# Reading a minibinder interface on an OmpA family protein

The target is an OmpA family protein from Pseudomonadota, possibly a single domain of it. Its site combines helices, strands and loops, and the binder is a 64-residue minibinder with two helices. No experiments inform what follows: structures and binding effects alike are computational predictions.

Target sequence: MRNNLKQSFPELPVDVIPEEGTLRFQGEGLFTSNSYTLSDDKRKIVEALAKTLDSLLPCYTFSQSVGWNKSCNPSFAIIEAVQIEGHTDSKGDDVYNLNLSTNRAITTFTSMLAAAPDLVAHFNMRSQPVLSVAGYGKMRPVKPNDTPQNMAMNRRIDLRIIMHTPANAAEIEDIRKRLFEPLRKSTL

Starting binder: MDFFEELTEILKKFVKKFKSKFKDFPGTGGDDPEDRYEFVQHPILFLLFKVLAKEYKPRRDDVE

Predicted complex (target, then binder):
Amino acid sequence: MRNNLKQSFPELPVDVIPEEGTLRFQGEGLFTSNSYTLSDDKRKIVEALAKTLDSLLPCYTFSQSVGWNKSCNPSFAIIEAVQIEGHTDSKGDDVYNLNLSTNRAITTFTSMLAAAPDLVAHFNMRSQPVLSVAGYGKMRPVKPNDTPQNMAMNRRIDLRIIMHTPANAAEIEDIRKRLFEPLRKSTL
Amino acid sequence: MDFFEELTEILKKFVKKFKSKFKDFPGTGGDDPEDRYEFVQHPILFLLFKVLAKEYKPRRDDVE
Repeated sequence: MRNNLKQSFPELPVDVIPEEGTLRFQGEGLFTSNSYTLSDDKRKIVEALAKTLDSLLPCYTFSQSVGWNKSCNPSFAIIEAVQIEGHTDSKGDDVYNLNLSTNRAITTFTSMLAAAPDLVAHFNMRSQPVLSVAGYGKMRPVKPNDTPQNMAMNRRIDLRIIMHTPANAAEIEDIRKRLFEPLRKSTL
Repeated sequence: MDFFEELTEILKKFVKKFKSKFKDFPGTGGDDPEDRYEFVQHPILFLLFKVLAKEYKPRRDDVE
């Protein structure tokens, strides 16, 4: 089911796609045409994203200290990955677009780390940092590349939150125990 | 109602609808553990949106 945020705030270059676990920066919301550098005002936006994410992740991840809280995560949900995805429209060759999208994802990642260095210290069930990057060039369109409007929707940075899916109730009990214990030598 | 008040009210309605869906199913996330985890990520995404919407909308700082 599509949410109504874009309809309510069409002027904002950010949207939420709940069924895909995605926060989406569209068009020139972060980067201008053919660029992978952030202007000062866009760096402030990425800073706000990074600091907010850093404050939220401890409740759903593992770290050196217990971050879990019953009020924020009563279901013992665990984040598997938070992926910064770069995407382009169909203009230009494949390798150019792959490089542009990847470098945009990397710039977003490094700017987030500059603002919130602890972002790489939030770990999934396998003790891996949840934060990662990917560049897809033009290979993952969300609309046909047949109008300027649709092409602008394909030019995006997606932040995907991917949840770990527990196999059974016994695993949920194991998760509960692990959320209560900080990462130590025995767990690393 | 200014922009940030409208945004806050819209997000409250989304969270309320989300919580009402929980009350229609047994448990905190429905009958299936995967359903519980699916619902958890929605409030995270909407909170991030709220913070980012404020950063994109110029704050009014008139000399009033």

Every mutation is in the binder, and each variant is built on and compared with the best design so far.

## 1. Positions 41 and 48

We begin in helix 2, where Gln41 touches target Met163 and Leu48 meets target Leu23, Leu49, Thr52 and Leu56. Might phenylalanine in place of Gln41, with methionine in place of Leu48, be expected to bind more poorly?

Prediction: Yes, poorer binding is expected. No reliable pose emerges, and we cannot tell which mutation is responsible. Both are dropped.

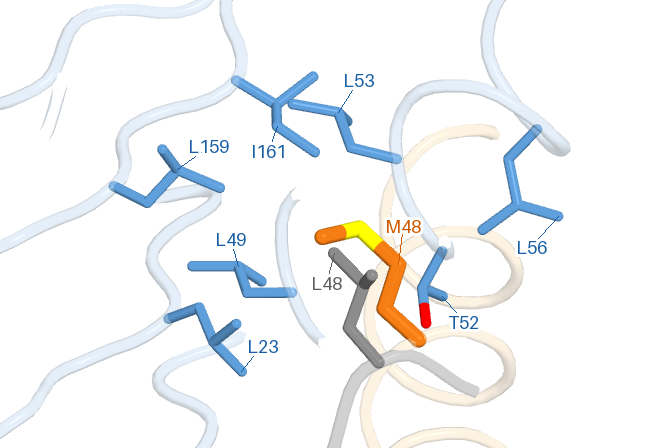
Methionine in place of Leu48 near target Leu23, Leu49 and Thr52, with the old side chain gray, the new orange and the target blue. Throughout, dashed lines are the polar contacts of just the one model drawn; only those that persist from model to model count as bonds in the text.

## 2. Position 49

Phe49, in helix 2, lies against target Leu5, Phe9, Leu12, Val14, Asp15 and Val16. With methionine in place of Phe49, would predicted binding suffer?

Prediction: Yes, it would. The binder has no convincing placement, perhaps because a flexible chain covers this broad, mostly nonpolar patch less well than a ring. Phe49 stays.

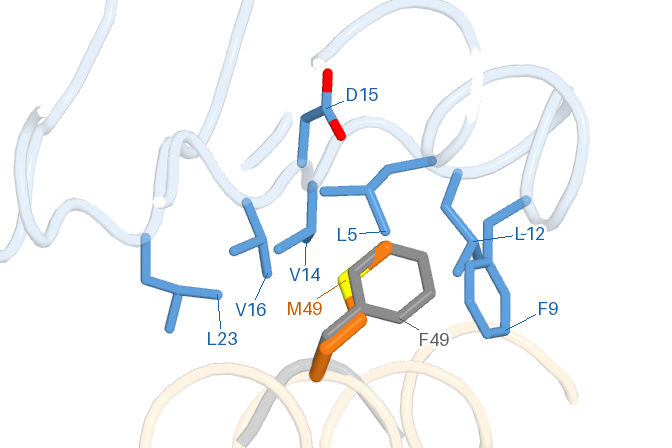
Methionine in place of Phe49, beside target Phe9, Val14 and Val16.

## 3. Position 52

Leu52, a turn further along, contacts target Leu23, Phe25 and Leu49. How does valine in place of Leu52 affect computed affinity?

Prediction: There is no discernible effect. Valine keeps target Phe25 and Leu49 and trades Leu23 for Val14 and Ile45, so a smaller hydrophobic group apparently suffices. We keep leucine.

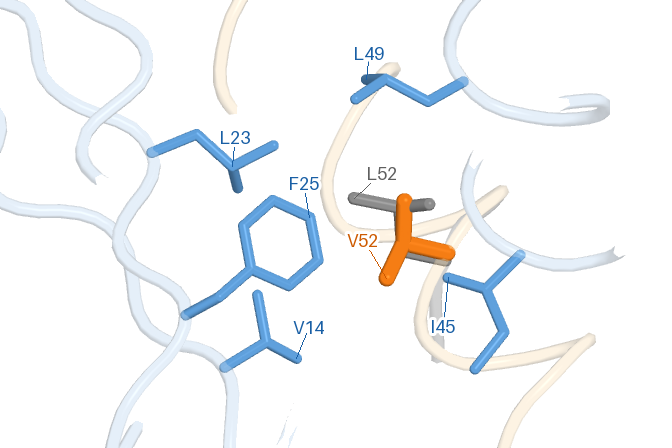
Valine in place of Leu52, among target Val14, Phe25, Ile45 and Leu49.

## 4. Positions 41 and 56

Gln41 meets target Met163. Tyr56, also in helix 2, touches target Pro13, Val14, Phe25 and Ile45 and hydrogen-bonds to the Gly29 backbone. Might alanine in place of Gln41, with valine in place of Tyr56, be expected to weaken binding?

Prediction: Yes, weaker binding is expected, and the pose becomes uncertain. Both mutations remove bulk and hydrogen-bonding groups, so either could matter. Neither is kept.

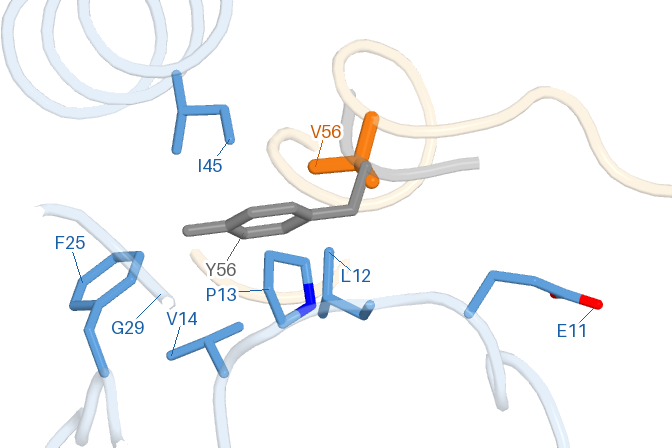
Valine in place of Tyr56, near target Pro13, Phe25 and Gly29.

## 5. Position 6

Glu6, in helix 1, rests against target Phe9. If we put phenylalanine in place of Glu6, would modelled binding suffer?

Prediction: Yes, it would suffer. Pairing aromatic rings sounds attractive, but no dependable pose results, and the contacts do not say why. Glu6 remains.

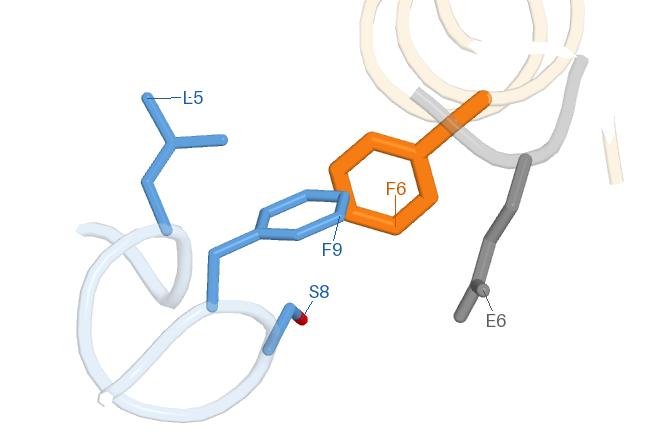
Phenylalanine in place of Glu6, overlaid on the earlier pose near target Leu5, Ser8 and Phe9.

## 6. Position 36

Arg36, early in helix 2, only grazes target Ser75. What does proline in place of Arg36 do to predicted affinity?

Prediction: Little changes. Proline likewise brushes target Ser75, and helices often tolerate it near their start. We retain arginine.

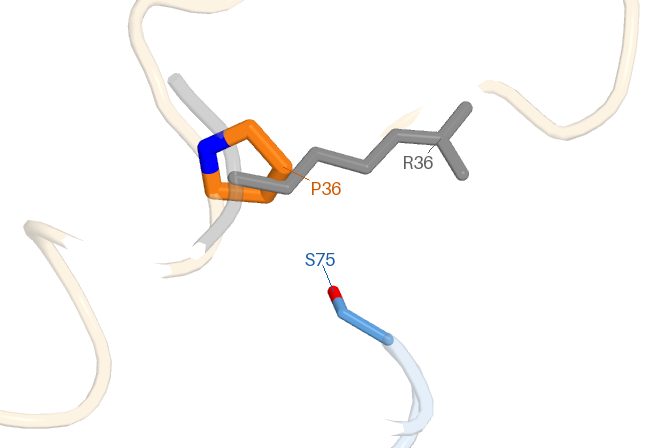
Proline in place of Arg36, beside target Ser75.

## 7. Position 42

His42, in helix 2, leans on target Pro18 and hydrogen-bonds to its backbone. Might tyrosine in place of His42 be expected to bind more poorly?

Prediction: No; it should bind better. The hydrogen bond goes, but the contact with target Pro18 persists, and the larger aromatic face may suit the proline ring better. Tyr42 is carried forward.

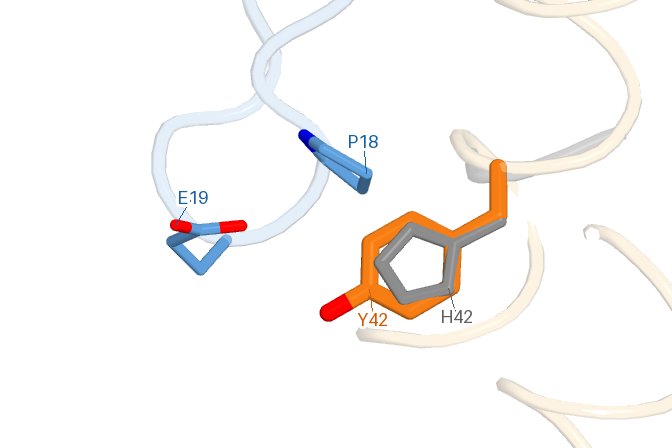
Tyrosine in place of His42, beside target Pro18 and Glu19.

## 8. Positions 44 and 55

In helix 2, Ile44 sits against target Tyr60 and Ile161, and Glu55 against target Ala48. With tyrosine in place of Ile44 and arginine in place of Glu55, would predicted binding suffer?

Prediction: Yes, severely, and no credible pose remains. Tyrosine may crowd a snug site, but the charge reversal could also contribute. Both are discarded.

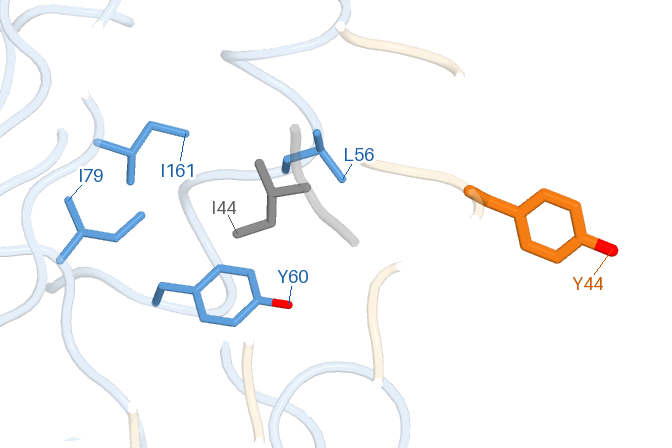
Tyrosine in place of Ile44, overlaid on the earlier pose near target Tyr60 and Ile161.

## 9. Positions 3 and 37

Phe3, in helix 1, touches target Phe9. Tyr37, in helix 2, hydrogen-bonds to the backbone of target Ser75 and Phe76 and contacts Ala77 and Pro166. How do arginine in place of Phe3 and asparagine in place of Tyr37 affect computed affinity?

Prediction: Affinity increases. In a shifted pose, Arg3 lies along target Leu5 and Phe9, forms a salt bridge with Asp15 and hydrogen-bonds to the Val16 backbone. Asn37 meets target Met163. The new polar bonds may help, though neither mutation is tested alone. We keep both.

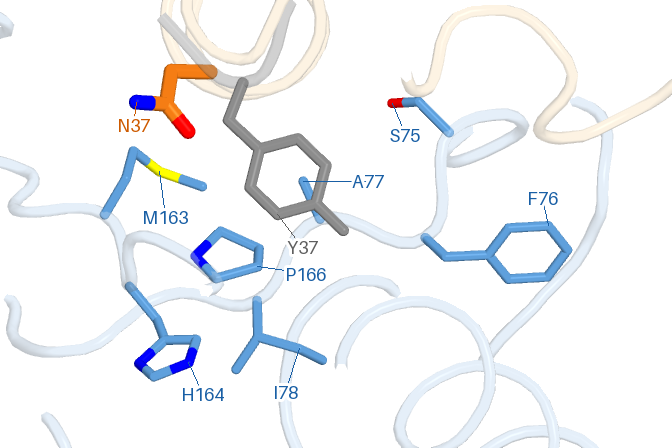
Asparagine in place of Tyr37, near target Ser75, Phe76 and Met163.

## 10. Position 14

Phe14, in helix 1, now has no consistent target contact. Might glutamate in place of Phe14 be expected to weaken binding?

Prediction: Yes, weaker binding is expected. Glutamate reaches target Asn3, but the binder moves, and its Arg3 swaps target Asp15 for Glu11. The ring may have supported the binder's own fold. Phe14 stays.

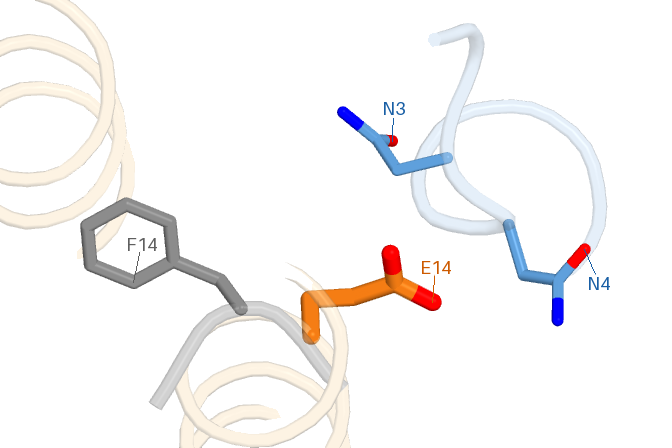
Glutamate in place of Phe14 near target Asn3 and Asn4, with the old binder overlaid on the new pose.

## 11. Positions 3 and 55

Arg3 touches target Leu5 and Phe9 and bonds with Asp15 and Val16, while Glu55 meets target Ala48. With lysine in place of Arg3 and leucine in place of Glu55, would modelled binding suffer?

Prediction: Yes, it would. Lysine holds no lasting contact despite its positive charge, and leucine meets target Ile45. Losing arginine's branched hydrogen-bonding group is a plausible cause, though not an isolated one. Neither mutation is adopted.

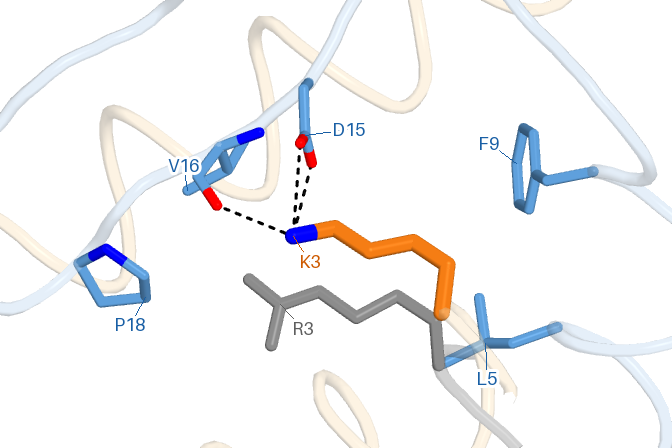
Lysine in place of Arg3, near target Phe9, Asp15 and Val16.

## 12. Position 49

Phe49 currently covers target Phe9, Val14, Asp15 and Val16. What does glutamine in place of Phe49 do to predicted affinity?

Prediction: Affinity decreases. Glutamine touches target Phe9 and Val16 and hydrogen-bonds to the Val14 backbone, but the pose shifts and binder Arg3 loses its salt bridge to target Asp15. As with methionine, a flexible chain seems a poor substitute for the ring, which we keep.

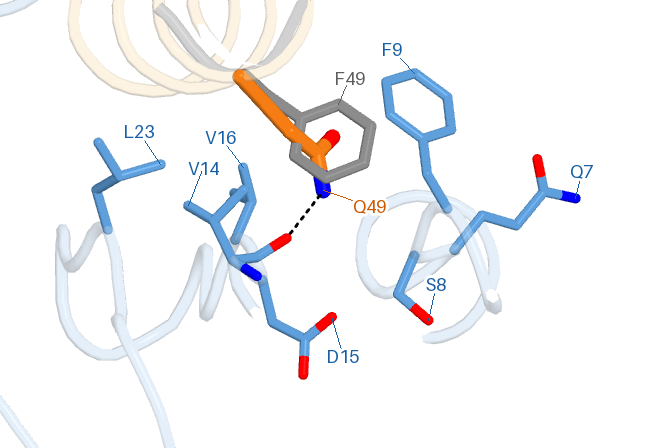
Glutamine in place of Phe49, beside target Phe9, Val14 and Val16.

## 13. Positions 53 and 55

Late in helix 2, Ala53 just brushes target Leu12, and Glu55 touches target Ala48. Might valine in place of Ala53, with tyrosine in place of Glu55, be expected to bind more poorly?

Prediction: No; binding should improve. Valine reaches target Val14, and tyrosine spans target Ile45 and Ala48. Added nonpolar contact probably helps, though we cannot divide the credit. Both go forward.

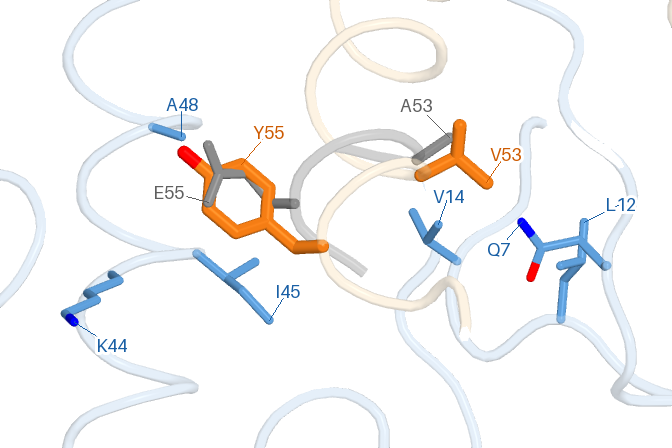
Valine in place of Ala53 and tyrosine in place of Glu55, near target Val14, Ile45 and Ala48.

## 14. Position 48

Leu48 nestles against target Leu23, Leu49 and Thr52. With threonine in place of Leu48, would computed binding suffer?

Prediction: Yes, greatly, with no trustworthy pose. Threonine is shorter and polar, and probably underfills this hydrophobic site. The earlier methionine variant, though confounded by a second mutation, is consistent with a need for leucine's shape. Leu48 stays.

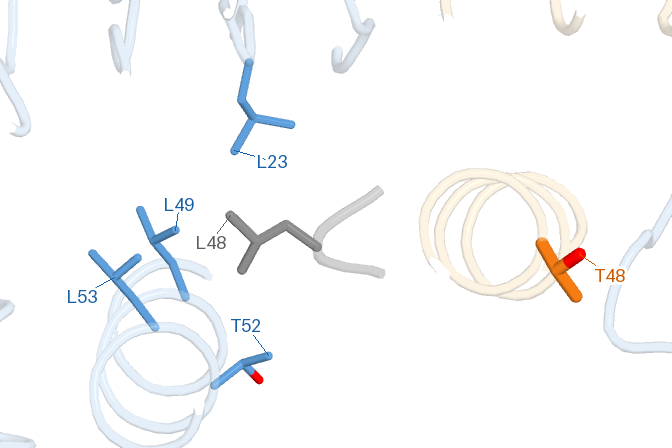
Threonine in place of Leu48, overlaid on the earlier pose near target Leu23, Leu49 and Thr52.

## 15. Position 40

Val40, in helix 2, fits against target Tyr60, Ile79 and Met163. How does leucine in place of Val40 affect predicted affinity?

Prediction: Affinity decreases sharply. The pose shifts, and leucine exchanges those partners for target Ala77. The longer side chain likely does not fit, so valine remains.

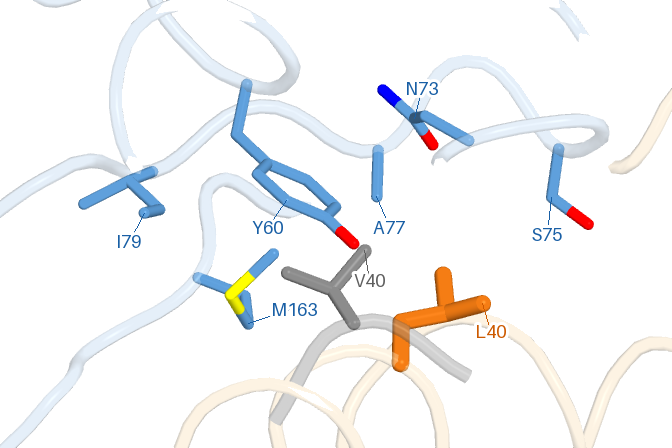
Leucine in place of Val40, near target Tyr60, Ala77, Ile79 and Met163.

## 16. Position 43

Pro43, within helix 2, makes no regular target contact. Might lysine in place of Pro43 be expected to bind more poorly?

Prediction: No; it should bind better. Lysine hydrogen-bonds to the backbone of target Cys72, and removing proline may also ease the helix. The pose shifts: binder Arg3 leaves target Asp15 and Val16 for Pro13, while binder Glu6 and Ile10 meet target Leu12. Lys43 is kept.

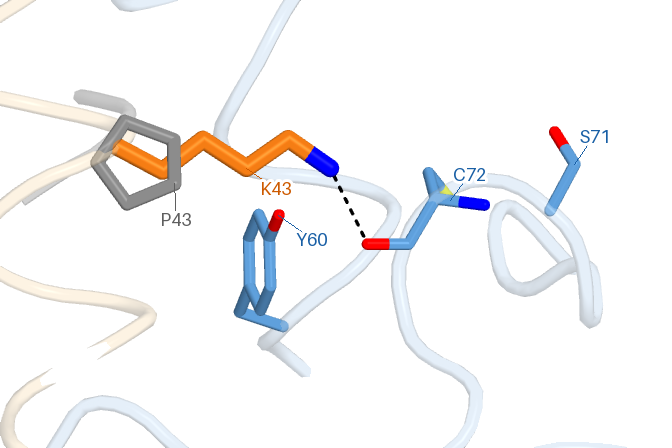
Lysine in place of Pro43, near target Tyr60, Ser71 and Cys72.

## What this target wants

The best design overall is variant 16, carrying Arg3, Asn37, Tyr42, Lys43, Val53 and Tyr55. It is predicted to bind far better than the start, with a confidently modelled interface.

Final binder: MDRFEELTEILKKFVKKFKSKFKDFPGTGGDDPEDRNEFVQYKILFLLFKVLVKYYKPRRDDVE

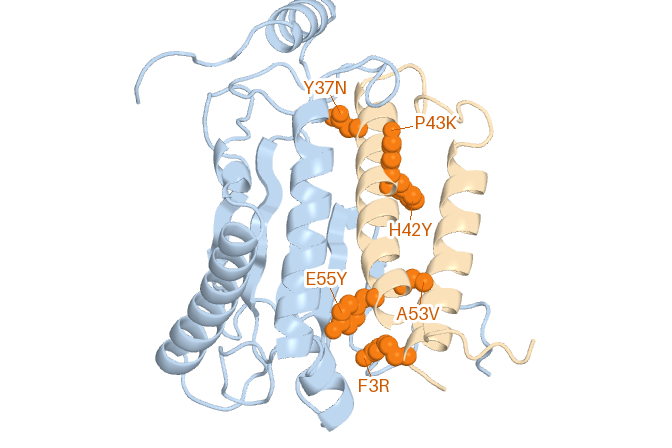
The final complex, with the target pale blue, the binder pale orange and side chains that differ from the start as orange spheres.

The predictions favor a closely fitted hydrophobic face on binder helix 2: compact Val40 against target Tyr60 and Met163, Leu48 against target Leu49 and Thr52, and aromatic Phe49 over target Val14 and Val16. Binder Ile44 and Leu45 complete this face, though neither is tested alone, and position 52 accepts leucine or valine.

Around that core, they favor tyrosine at 42 against target Pro18 and lysine at 43 reaching the target Cys72 backbone. Arg3 with Asn37, and Val53 with Tyr55, are supported only as pairs. Asn37 ends up hydrogen-bonding to target His164 and Thr165, whereas the Arg3 salt bridge proves dispensable.

The predictions argue against lengthening Val40, making Leu48 small and polar, or exchanging Phe49 for a flexible chain. In helix 1, they disfavor phenylalanine at 6 and glutamate in place of Phe14, whose ring finally rests on target Val16 and Pro18.